# Mutating an antibody Fv against an EFTu-like domain

The target is a bacterial translation elongation factor EFTu-like domain-containing protein.

Target sequence (residues cited without a prefix): MVVLGRAEVRATFKIPKHGFIAGCYVVEGEIRRNAKARVLRQTEVKFEGEFASLKHHTEDVREIRQGFECGIGLKGFNDIKVGDQIECFTTELVPVA

Starting Fv (heavy chain H:, light chain L:, each numbered sequentially): VH: QVQLQESGGGLVQPRGSLKLSCAASGFTISNFYMNWVRQAPGKGLEWVARIADSIYGGATYYADSVRDRFTISRDDSQSMLYLQMNNLKTEDTGIYYCVRESQWQGFLYWGQGTTLTVSS VL: DIQLTQSPSSLAVSAGEKVTMNCKSSQNLFKKYYGKNALAWYRQKPGQSPKLLIYWASRRYSGVPDRFTGSGSGTDFTLTISSVQAEDLAVYYCKQFYKLSTFGGGTKLEIK

Modelled complex:
């Protein structure tokens, strides 16, 4: 597992039939649309799975780097809360560096 | 620790010009929409101008009361926001605030303000 | 151009009393995509810059005491202070962020 970045949830929005959207700020690294997502609440992992969307304001984007705001949708997770951390990662099976 | 510090206010005659500055620290200024908001003495708040972040090419927006007289700009390398004000009028008198906009939380970070007085 | 009308323009109450102030918008502030109203409330204490209290009509900003409650939808919004304290002496502004930004005229709160 290689951590690519982390975003902090600053707002949440319930979209009928589409689930929750997290309004975020990227605090570290970057968020990539095609990577994996993990939701951390304090010390607890609340979700691990895939991004459903990644937006800056109204535009879909492939990636968003540290210091920008973004909107994040997660596939099948509706328990997102303000203060949660969304960790962006990729799975890597190369154990010898 | 986001900080915004305005400067450049002062006394100016009508039809004069003045340029306000806002030094930004603790964030990359071009990653956010930035705004100027003013407040005439004893009056309410009035939004003046907005400059978009770098993803939207720094597009600018103005209140009708200042359009064609004021120009908002920024210098990313110096982390500065500016407001060039031309053809000043007495109704432009007030405190001018530099404001960082959040699309999620609105006008969250404000400077302390700098005072412009337009008087003969 | 979205106009916000605040009422009352001023009021004076004793510490501990409940205060309600209103903000009316000339058009609907509901953002369909977000399922929320694009309305915020700010407090400006004497000699200070405005501070965010409430965003998206009802969400309290971090550190804002729970005596502050935002409510309403569409065109009609309310800020309520359940038990006013001396430190609440300020002017309160609503602001729309549906299209650009517009502030209401403010409600001045005085403590007797």
């Amino acid at each position: 597992m290689v951590v690519l970045g982390r975003a902090e949830v600053r707002a949440t929005f319930k979209i009928p039939k589409h689930g929750f959207i997290a309004g975020c700020y990227v605090v570290e690294g970057e968020i990539r649309r095609n990577a994996k997502a993990r939701v951390l609440r304090q010390t607890e992992v609340k979700f691990e799975g895939e991004f459903a969307s990644l937006k800056h304001h109204t535009e879909d984007v492939r990636e968003i780097r540290q210091g920008f705001e973004c909107g994040i949708g997660l596939k099948g997770f509706n328990d997102i809360k303000v203060g949660d951390q969304i960790e962006c990662f990729t799975t890597e099976l190369v154990p010898v560096a | 620790q986001v900080q915004l510090q305005e400067s450049g206010g002062g006394l100016v005659q009508p039809r004069g010009s003045l340029k306000l500055s806002c030094a930004a620290s603790g964030f990359t200024i071009s990653n956010f929409y930035m705004n100027w908001v003013r407040q005439a003495p004893g009056k309410g708040l009035e939004w003046v101008a907005r400059i978009a972040d770098s993803i939207y090419g720094g597009a600018t927006y103005y209140a009708d009361s200042v359009r064609d007289r004021f120009t908002i700009s920024r210098d990313d390398s110096q982390s500065m926001l500016y407001l060039q004000m031309n053809n000043l009028k007495t109704e432009d008198t007030g405190i001018y605030y530099c404001v960082r906009e959040s699309q999620w939380q609105g006008f969250l970070y404000w400077g302390q303000g700098t005072t412009l007085t337009v008087s003969s | 151009d979205i106009q916000l009308t605040q009422s009352p323009s001023s009021l004076a109450v004793s510490a501990g009393e409940k205060v309600t102030m209103n903000c009316k918008s000339s058009q609907n502030l509901f953002k369909k995509y977000y399922g929320k109203n694009a309305l915020a409330w700010y407090r400006q204490k004497p000699g200070q810059s405005p501070k965010l209290l409430i965003y998206w009509a009802s969400r309290r900003y971090s550190g804002v005491p729970d005596r502050f409650t935002g409510s309403g939808s569409g065109t009609d919004f309310t800020l309520t202070i359940s038990s006013v304290q001396a430190e609440d002496l300020a002017v309160y502004y609503c602001k729309q962020f549906y299209k650009l930004s517009t502030f209401g005229g403010g409600t001045k709160l005085e403590i007797k």

All structures and binding outcomes here come from computed models of the complex, not from measurements.

## Trial 1: H:Y56->R, L:Y33->K

Predicted binding is stronger with H:Y56->R and L:Y33->K, and both enter the parent sequence. In CDR-H2, arginine gives up tyrosine's packing and its hydrogen bond to the target's H56 backbone, forming a salt bridge with E59 instead. In CDR-L1, lysine leaves K55 and only grazes I15 and T58. Charge pairing may explain the gain, but neither mutation is tested alone.

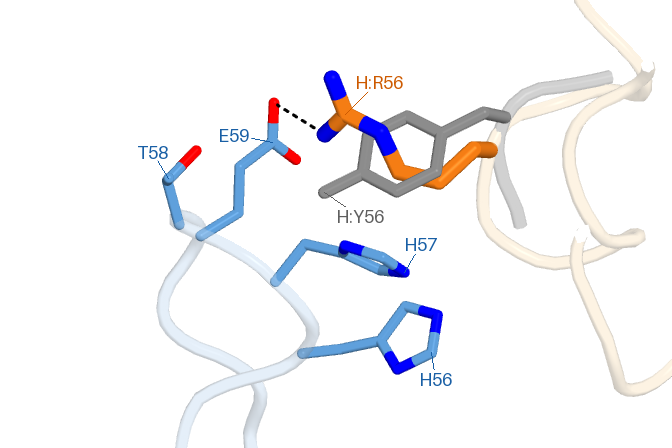
H:Y56->R beside target H56, H57, T58 and E59, with the old side chain gray, the new one orange and target residues blue. Here and below, any dashes link polar atoms that lie close in one sampled model; only those that persist from model to model count as bonds in the text.

## Trial 2: H:D53->E, H:S102->R, L:Y55->M

With H:D53->E, H:S102->R and L:Y55->M, the design is far less likely to bind, by the model. The original residues hydrogen-bond to target H56, E69 and the R10 backbone, respectively. The variant cannot be placed reliably, so its contacts are unknown. Arginine might seem suited to acidic E69, but it may not fit where a small serine sits.

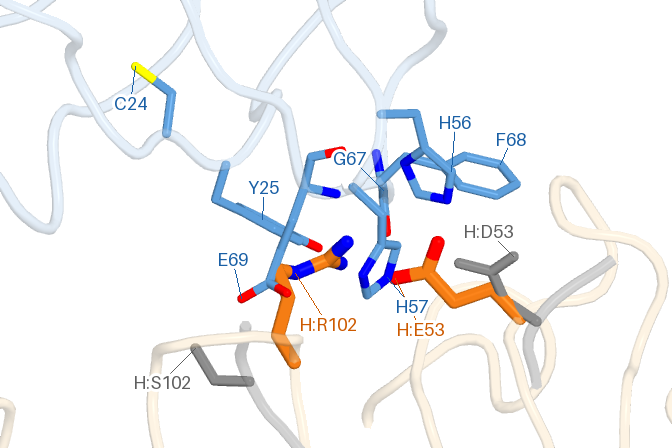
H:S102->R and H:D53->E overlaid on the parent complex, near target Y25, H56, H57 and E69.

## Trial 3: H:N31->D, H:I55->V

H:N31->D with H:I55->V makes a poorer predicted binder. Aspartate in CDR-H1 still touches F68 but loses the hydrogen bond to the G67 backbone, plausibly because it lacks asparagine's amide donor. The shorter valine withdraws from I64 and F68 and scarcely reaches target H56. Contacts around H57 also rearrange, so the cost may be spread across the patch.

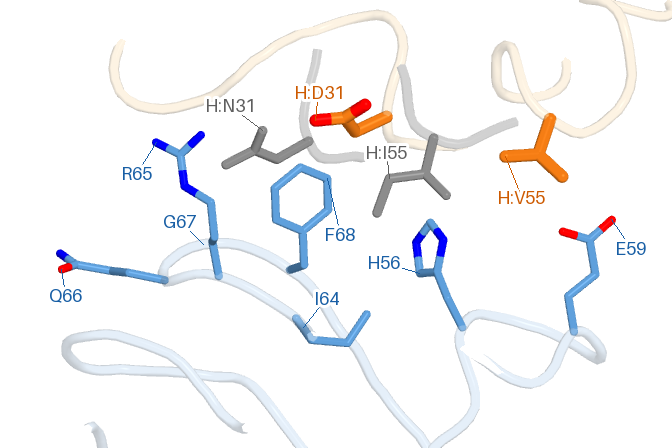
H:N31->D and H:I55->V with target H56, I64, G67 and F68.

## Trial 4: H:W104->M, L:Y34->F

After H:W104->M and L:Y34->F, predicted binding is weaker. The CDR-H3 tryptophan lies across F13, G23, E69, C70 and G71 and hydrogen-bonds to the C24 backbone; methionine retains only F13. The target's glycines probably leave room for a broad ring, which a flexible thioether cannot match. L:F34 adds contacts with I15 and T58, apparently without making up the difference.

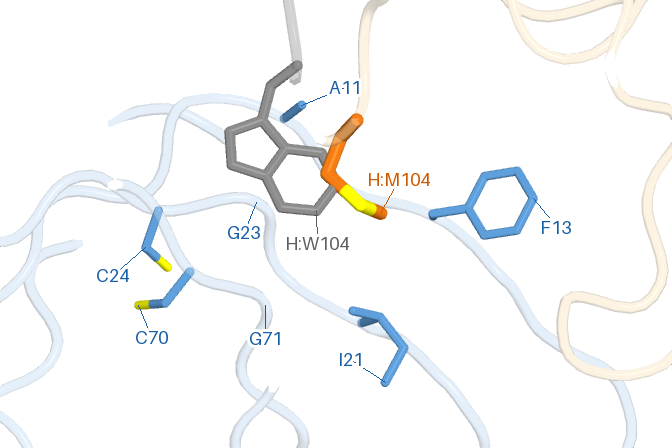
H:W104->M among target F13, G23, C24, C70 and G71.

## Trial 5: H:F32->Y, H:I55->L, H:Q103->L

Together, H:F32->Y, H:I55->L and H:Q103->L weaken predicted binding. Both leucines preserve the contacts of the residues they replace. The visible change is in CDR-H1, where phenylalanine rests against Y25 and E69 but tyrosine merely skims Y25 and G67. The added hydroxyl may be hard to accommodate there.

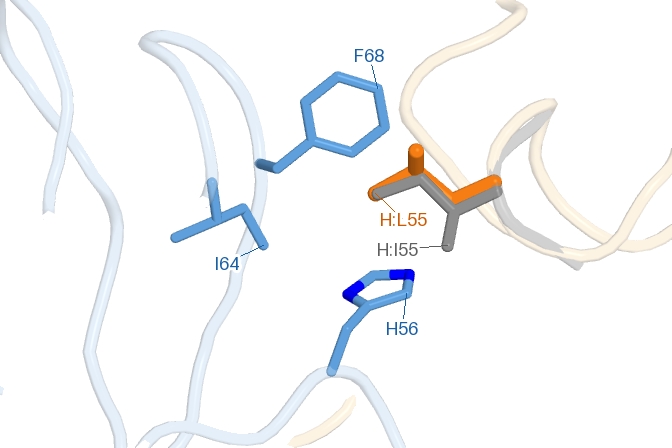
H:I55->L beside target H56, I64 and F68.

## Trial 6: L:G35->N, L:K36->S

L:G35->N and L:K36->S give a better predicted binder, which becomes the parent sequence. Where glycine hardly reaches the target, asparagine hydrogen-bonds to the K14 backbone and leans against P16. Serine gives up most of lysine's contact with F13, while L:R59 now meets that ring. The new backbone bond from CDR-L1 is a plausible contributor, though the pair is tested together.

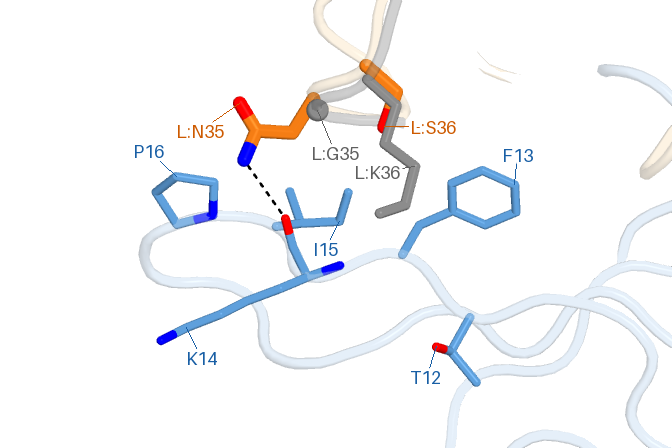
L:G35->N and L:K36->S along target F13, K14, I15 and P16.

## Trial 7: H:N31->F, L:Y34->N

The variant carrying H:N31->F and L:Y34->N is less likely to bind, by the model. Phenylalanine stays against G67 and F68, but its side chain cannot supply the hydrogen bond to G67. L:N34 still touches F13, although a small amide probably covers that ring less well than tyrosine does.

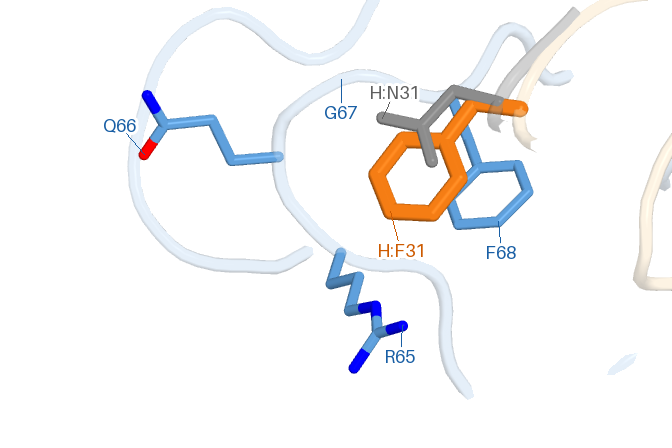
H:N31->F near target Q66, G67 and F68.

## Trial 8: H:F32->L, H:D53->N, H:Q103->Y

Combining H:F32->L, H:D53->N and H:Q103->Y strengthens predicted binding, and all three join the parent sequence. Their own contacts change little: leucine keeps E69 but leaves Y25, asparagine keeps the hydrogen bond to target H56, and tyrosine keeps the H57 contact and the main-chain bond to E69.

Elsewhere, H:W104 gains a hydrogen bond to the C70 backbone, H:Q105 meets R10, and L:Y55 bonds to the R10 backbone, while H:N31 loses its bond to G67. This suggests that the interface settles differently as a whole.

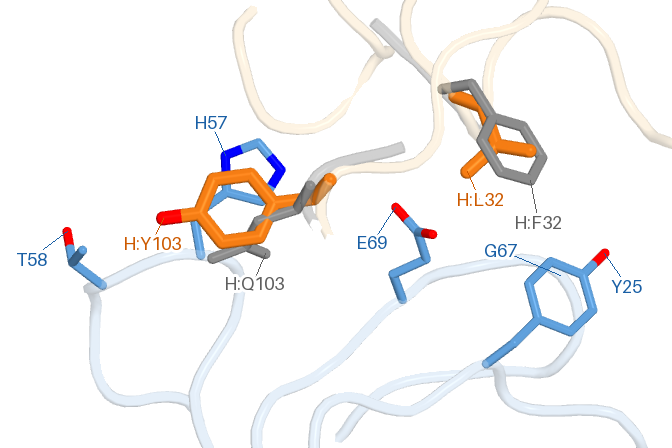
H:Q103->Y and H:F32->L with target Y25, H57 and E69.

## Trial 9: H:Y103->Q, L:N35->G, L:R59->N

Predicted binding is weaker when the reversions H:Y103->Q and L:N35->G accompany L:R59->N. Glutamine keeps tyrosine's contacts, but glycine loses the K14 bond and P16, and the shorter CDR-L2 asparagine loses arginine's T12 backbone bond and F13 contact. H:W104 also drops its C70 bond, while H:N31 regains its bond to G67. A looser hold on the stretch from T12 to P16 is a likely cause.

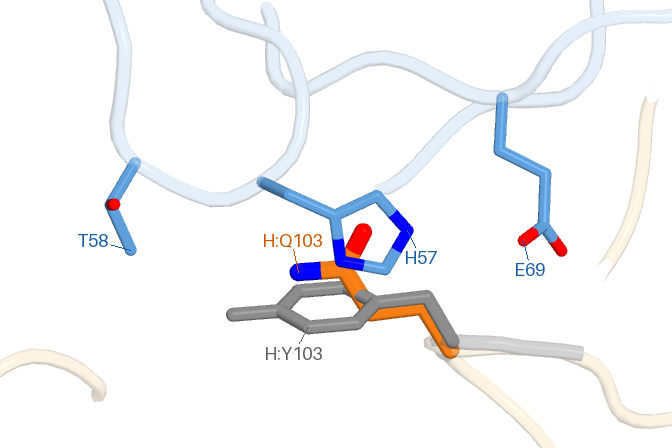
H:Y103->Q beside target H57, T58 and E69.

## Trial 10: H:R56->K, L:K33->S

H:R56->K and L:K33->S leave predicted binding about the same, and the parent sequence stands. In this parent, H:R56 only brushes E59. Lysine restores the salt bridge, while L:S33 loses the T58 contact and just reaches I15 and I21. Either the effects offset each other or neither contact matters much here.

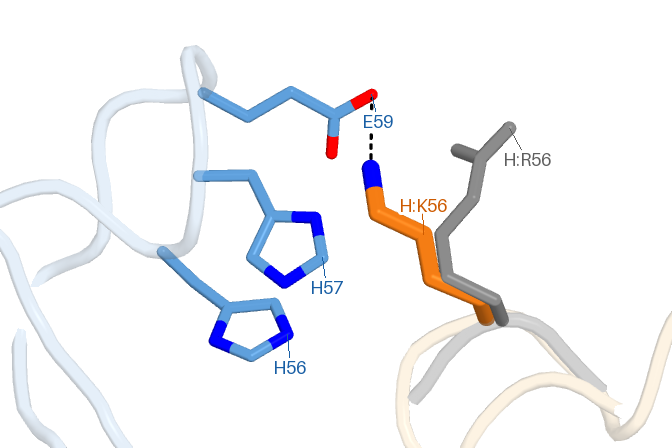
H:R56->K near target H56, H57 and E59.

## Trial 11: H:I55->L, L:N35->W, L:S36->K

H:I55->L, L:N35->W and L:S36->K yield a comparable predicted binder and are not carried forward. Leucine maintains contact with target H56 and F68, as lysine does with F13. Tryptophan trades the K14 hydrogen bond for packing along I15 and P16, and L:R59 disengages from T12 and F13. Added nonpolar contact may compensate for the lost bonds.

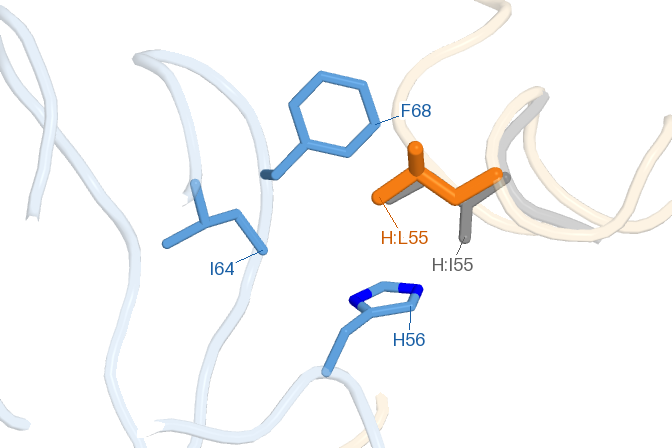
H:I55->L with target H56, I64 and F68.

## Trial 12: H:W104->N, H:Q105->W

A far poorer predicted binder results from H:W104->N and H:Q105->W. In the parent, H:W104 spans the surface from F13 to G71 and bonds to the C24 and C70 backbones, while H:Q105 bonds to the R10 backbone. The model finds no dependable arrangement for the variant. A tryptophan one position along apparently cannot substitute, and its bulk may cause trouble of its own.

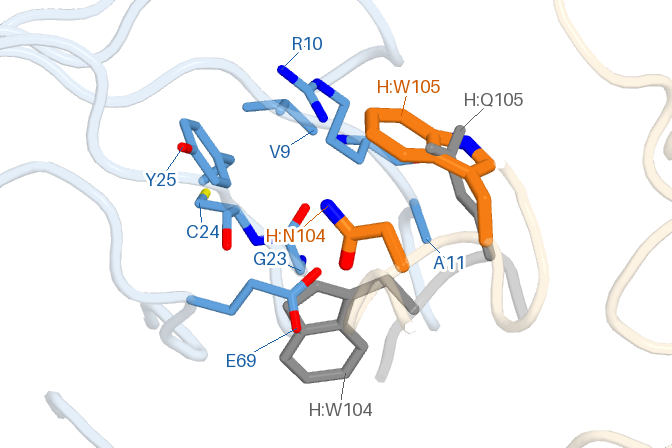
H:W104->N and H:Q105->W overlaid on the parent complex, near target R10, G23, C24 and E69.

## Trial 13: H:Y33->F, H:S54->R

With H:Y33->F and H:S54->R, the design is about as likely to bind, by the model, so the parent sequence is kept. Phenylalanine meets target H57 as tyrosine does, suggesting that the hydroxyl is dispensable. Arginine lies against F68, which serine hardly reaches, but the extra contact brings no evident net benefit.

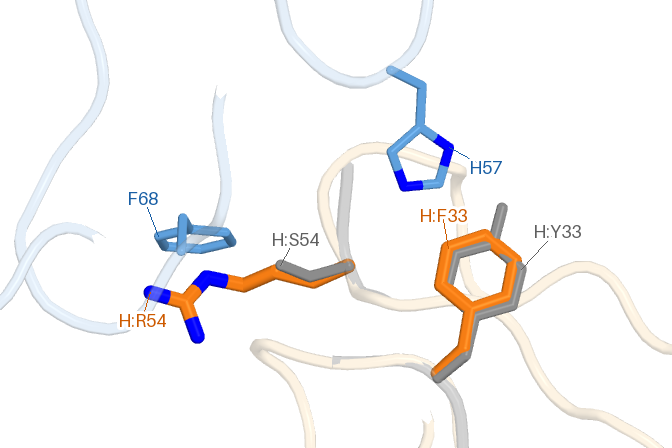
H:Y33->F and H:S54->R beside target H57 and F68.

## Trial 14: L:Y34->K, L:Y55->R

L:Y34->K plus L:Y55->R gives weaker predicted binding. Lysine still touches F13, and arginine at the framework position still bonds to the R10 backbone, so the contacts do not explain the result. One possibility is that flexible, positive side chains suit the neighborhood of F13 and basic R10 less well than neutral rings.

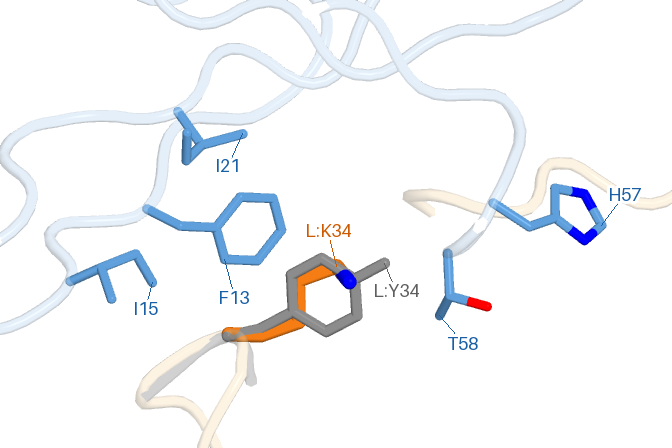
L:Y34->K among target F13, I15, I21, H57 and T58.

## Trial 15: H:N31->F, H:N53->H

By the model, H:N31->F and H:N53->H make binding less likely. Phenylalanine retains G67 and F68, and histidine keeps the hydrogen bond to target H56 while adding contact with F68. The only visible loss is between H:L32 and E69. Larger rings around F68 might displace CDR-H1, but the contacts offer little evidence.

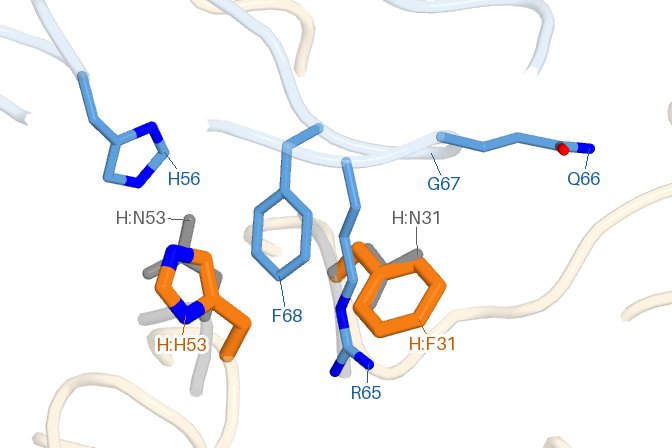
H:N31->F and H:N53->H with target H56, G67 and F68.

## Trial 16: H:Y33->F, L:Y55->H

The design with H:Y33->F and L:Y55->H is a poorer predicted binder. H:F33 again preserves contact with target H57, but the shorter histidine loses the R10 backbone bond, and H:Q105 loses its own. L:K33 also comes near the like-charged K55, while L:Y34 gains a bond to the H57 backbone. Since H:Y33->F is tolerated in trial 13, L:Y55->H is the likelier cause.

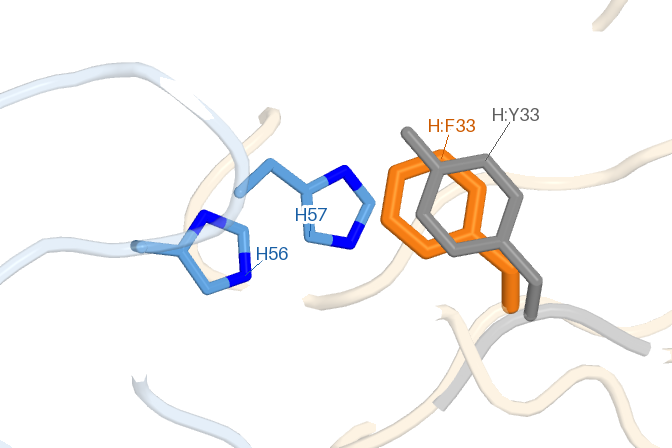
H:Y33->F beside target H56 and H57.

## Final design

The best design comes from trial 8, with far stronger predicted binding than the start and a confidently modelled interface. It carries H:F32->L, H:D53->N, H:Y56->R, H:Q103->Y, L:Y33->K, L:G35->N and L:K36->S.

Final Fv: VH: QVQLQESGGGLVQPRGSLKLSCAASGFTISNLYMNWVRQAPGKGLEWVARIANSIRGGATYYADSVRDRFTISRDDSQSMLYLQMNNLKTEDTGIYYCVRESYWQGFLYWGQGTTLTVSS VL: DIQLTQSPSSLAVSAGEKVTMNCKSSQNLFKKKYNSNALAWYRQKPGQSPKLLIYWASRRYSGVPDRFTGSGSGTDFTLTISSVQAEDLAVYYCKQFYKLSTFGGGTKLEIK

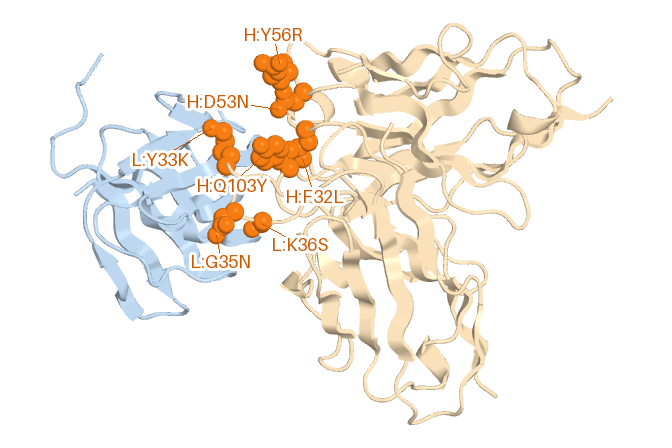
The final complex, with the target pale blue, the binder pale orange and side chains that differ from the start as orange spheres.

## What the target wants from a binder

Every trial combines mutations, so preferences at single positions are inferences. The predictions favor tryptophan at H:104, covering the surface around G23 and G71 and bonding to exposed backbone. Around it, the best model has a small hydrogen-bonding H:S102 at E69, an aromatic H:Y103 against target H57, and H:Q105 and L:Y55 holding the R10 backbone.

Near target H56 and F68, the predictions favor compact amides at H:31 and H:53 and isoleucine at H:55, where leucine appears tolerable. Along T12 to P16, they favor the rings of L:Y34 and L:W56 against F13, with L:N35 and L:R59 reaching backbone, although added packing may stand in for those bonds. There is more latitude at H:33 (tyrosine or phenylalanine), H:54 (serine or arginine) and H:56 (arginine or lysine).

Avoid replacing H:W104, and be wary of bulk at H:102 or H:105. Every variant that changes H:N31, L:Y34 or L:Y55 also has weaker predicted binding, even when the new side chain keeps the old contact.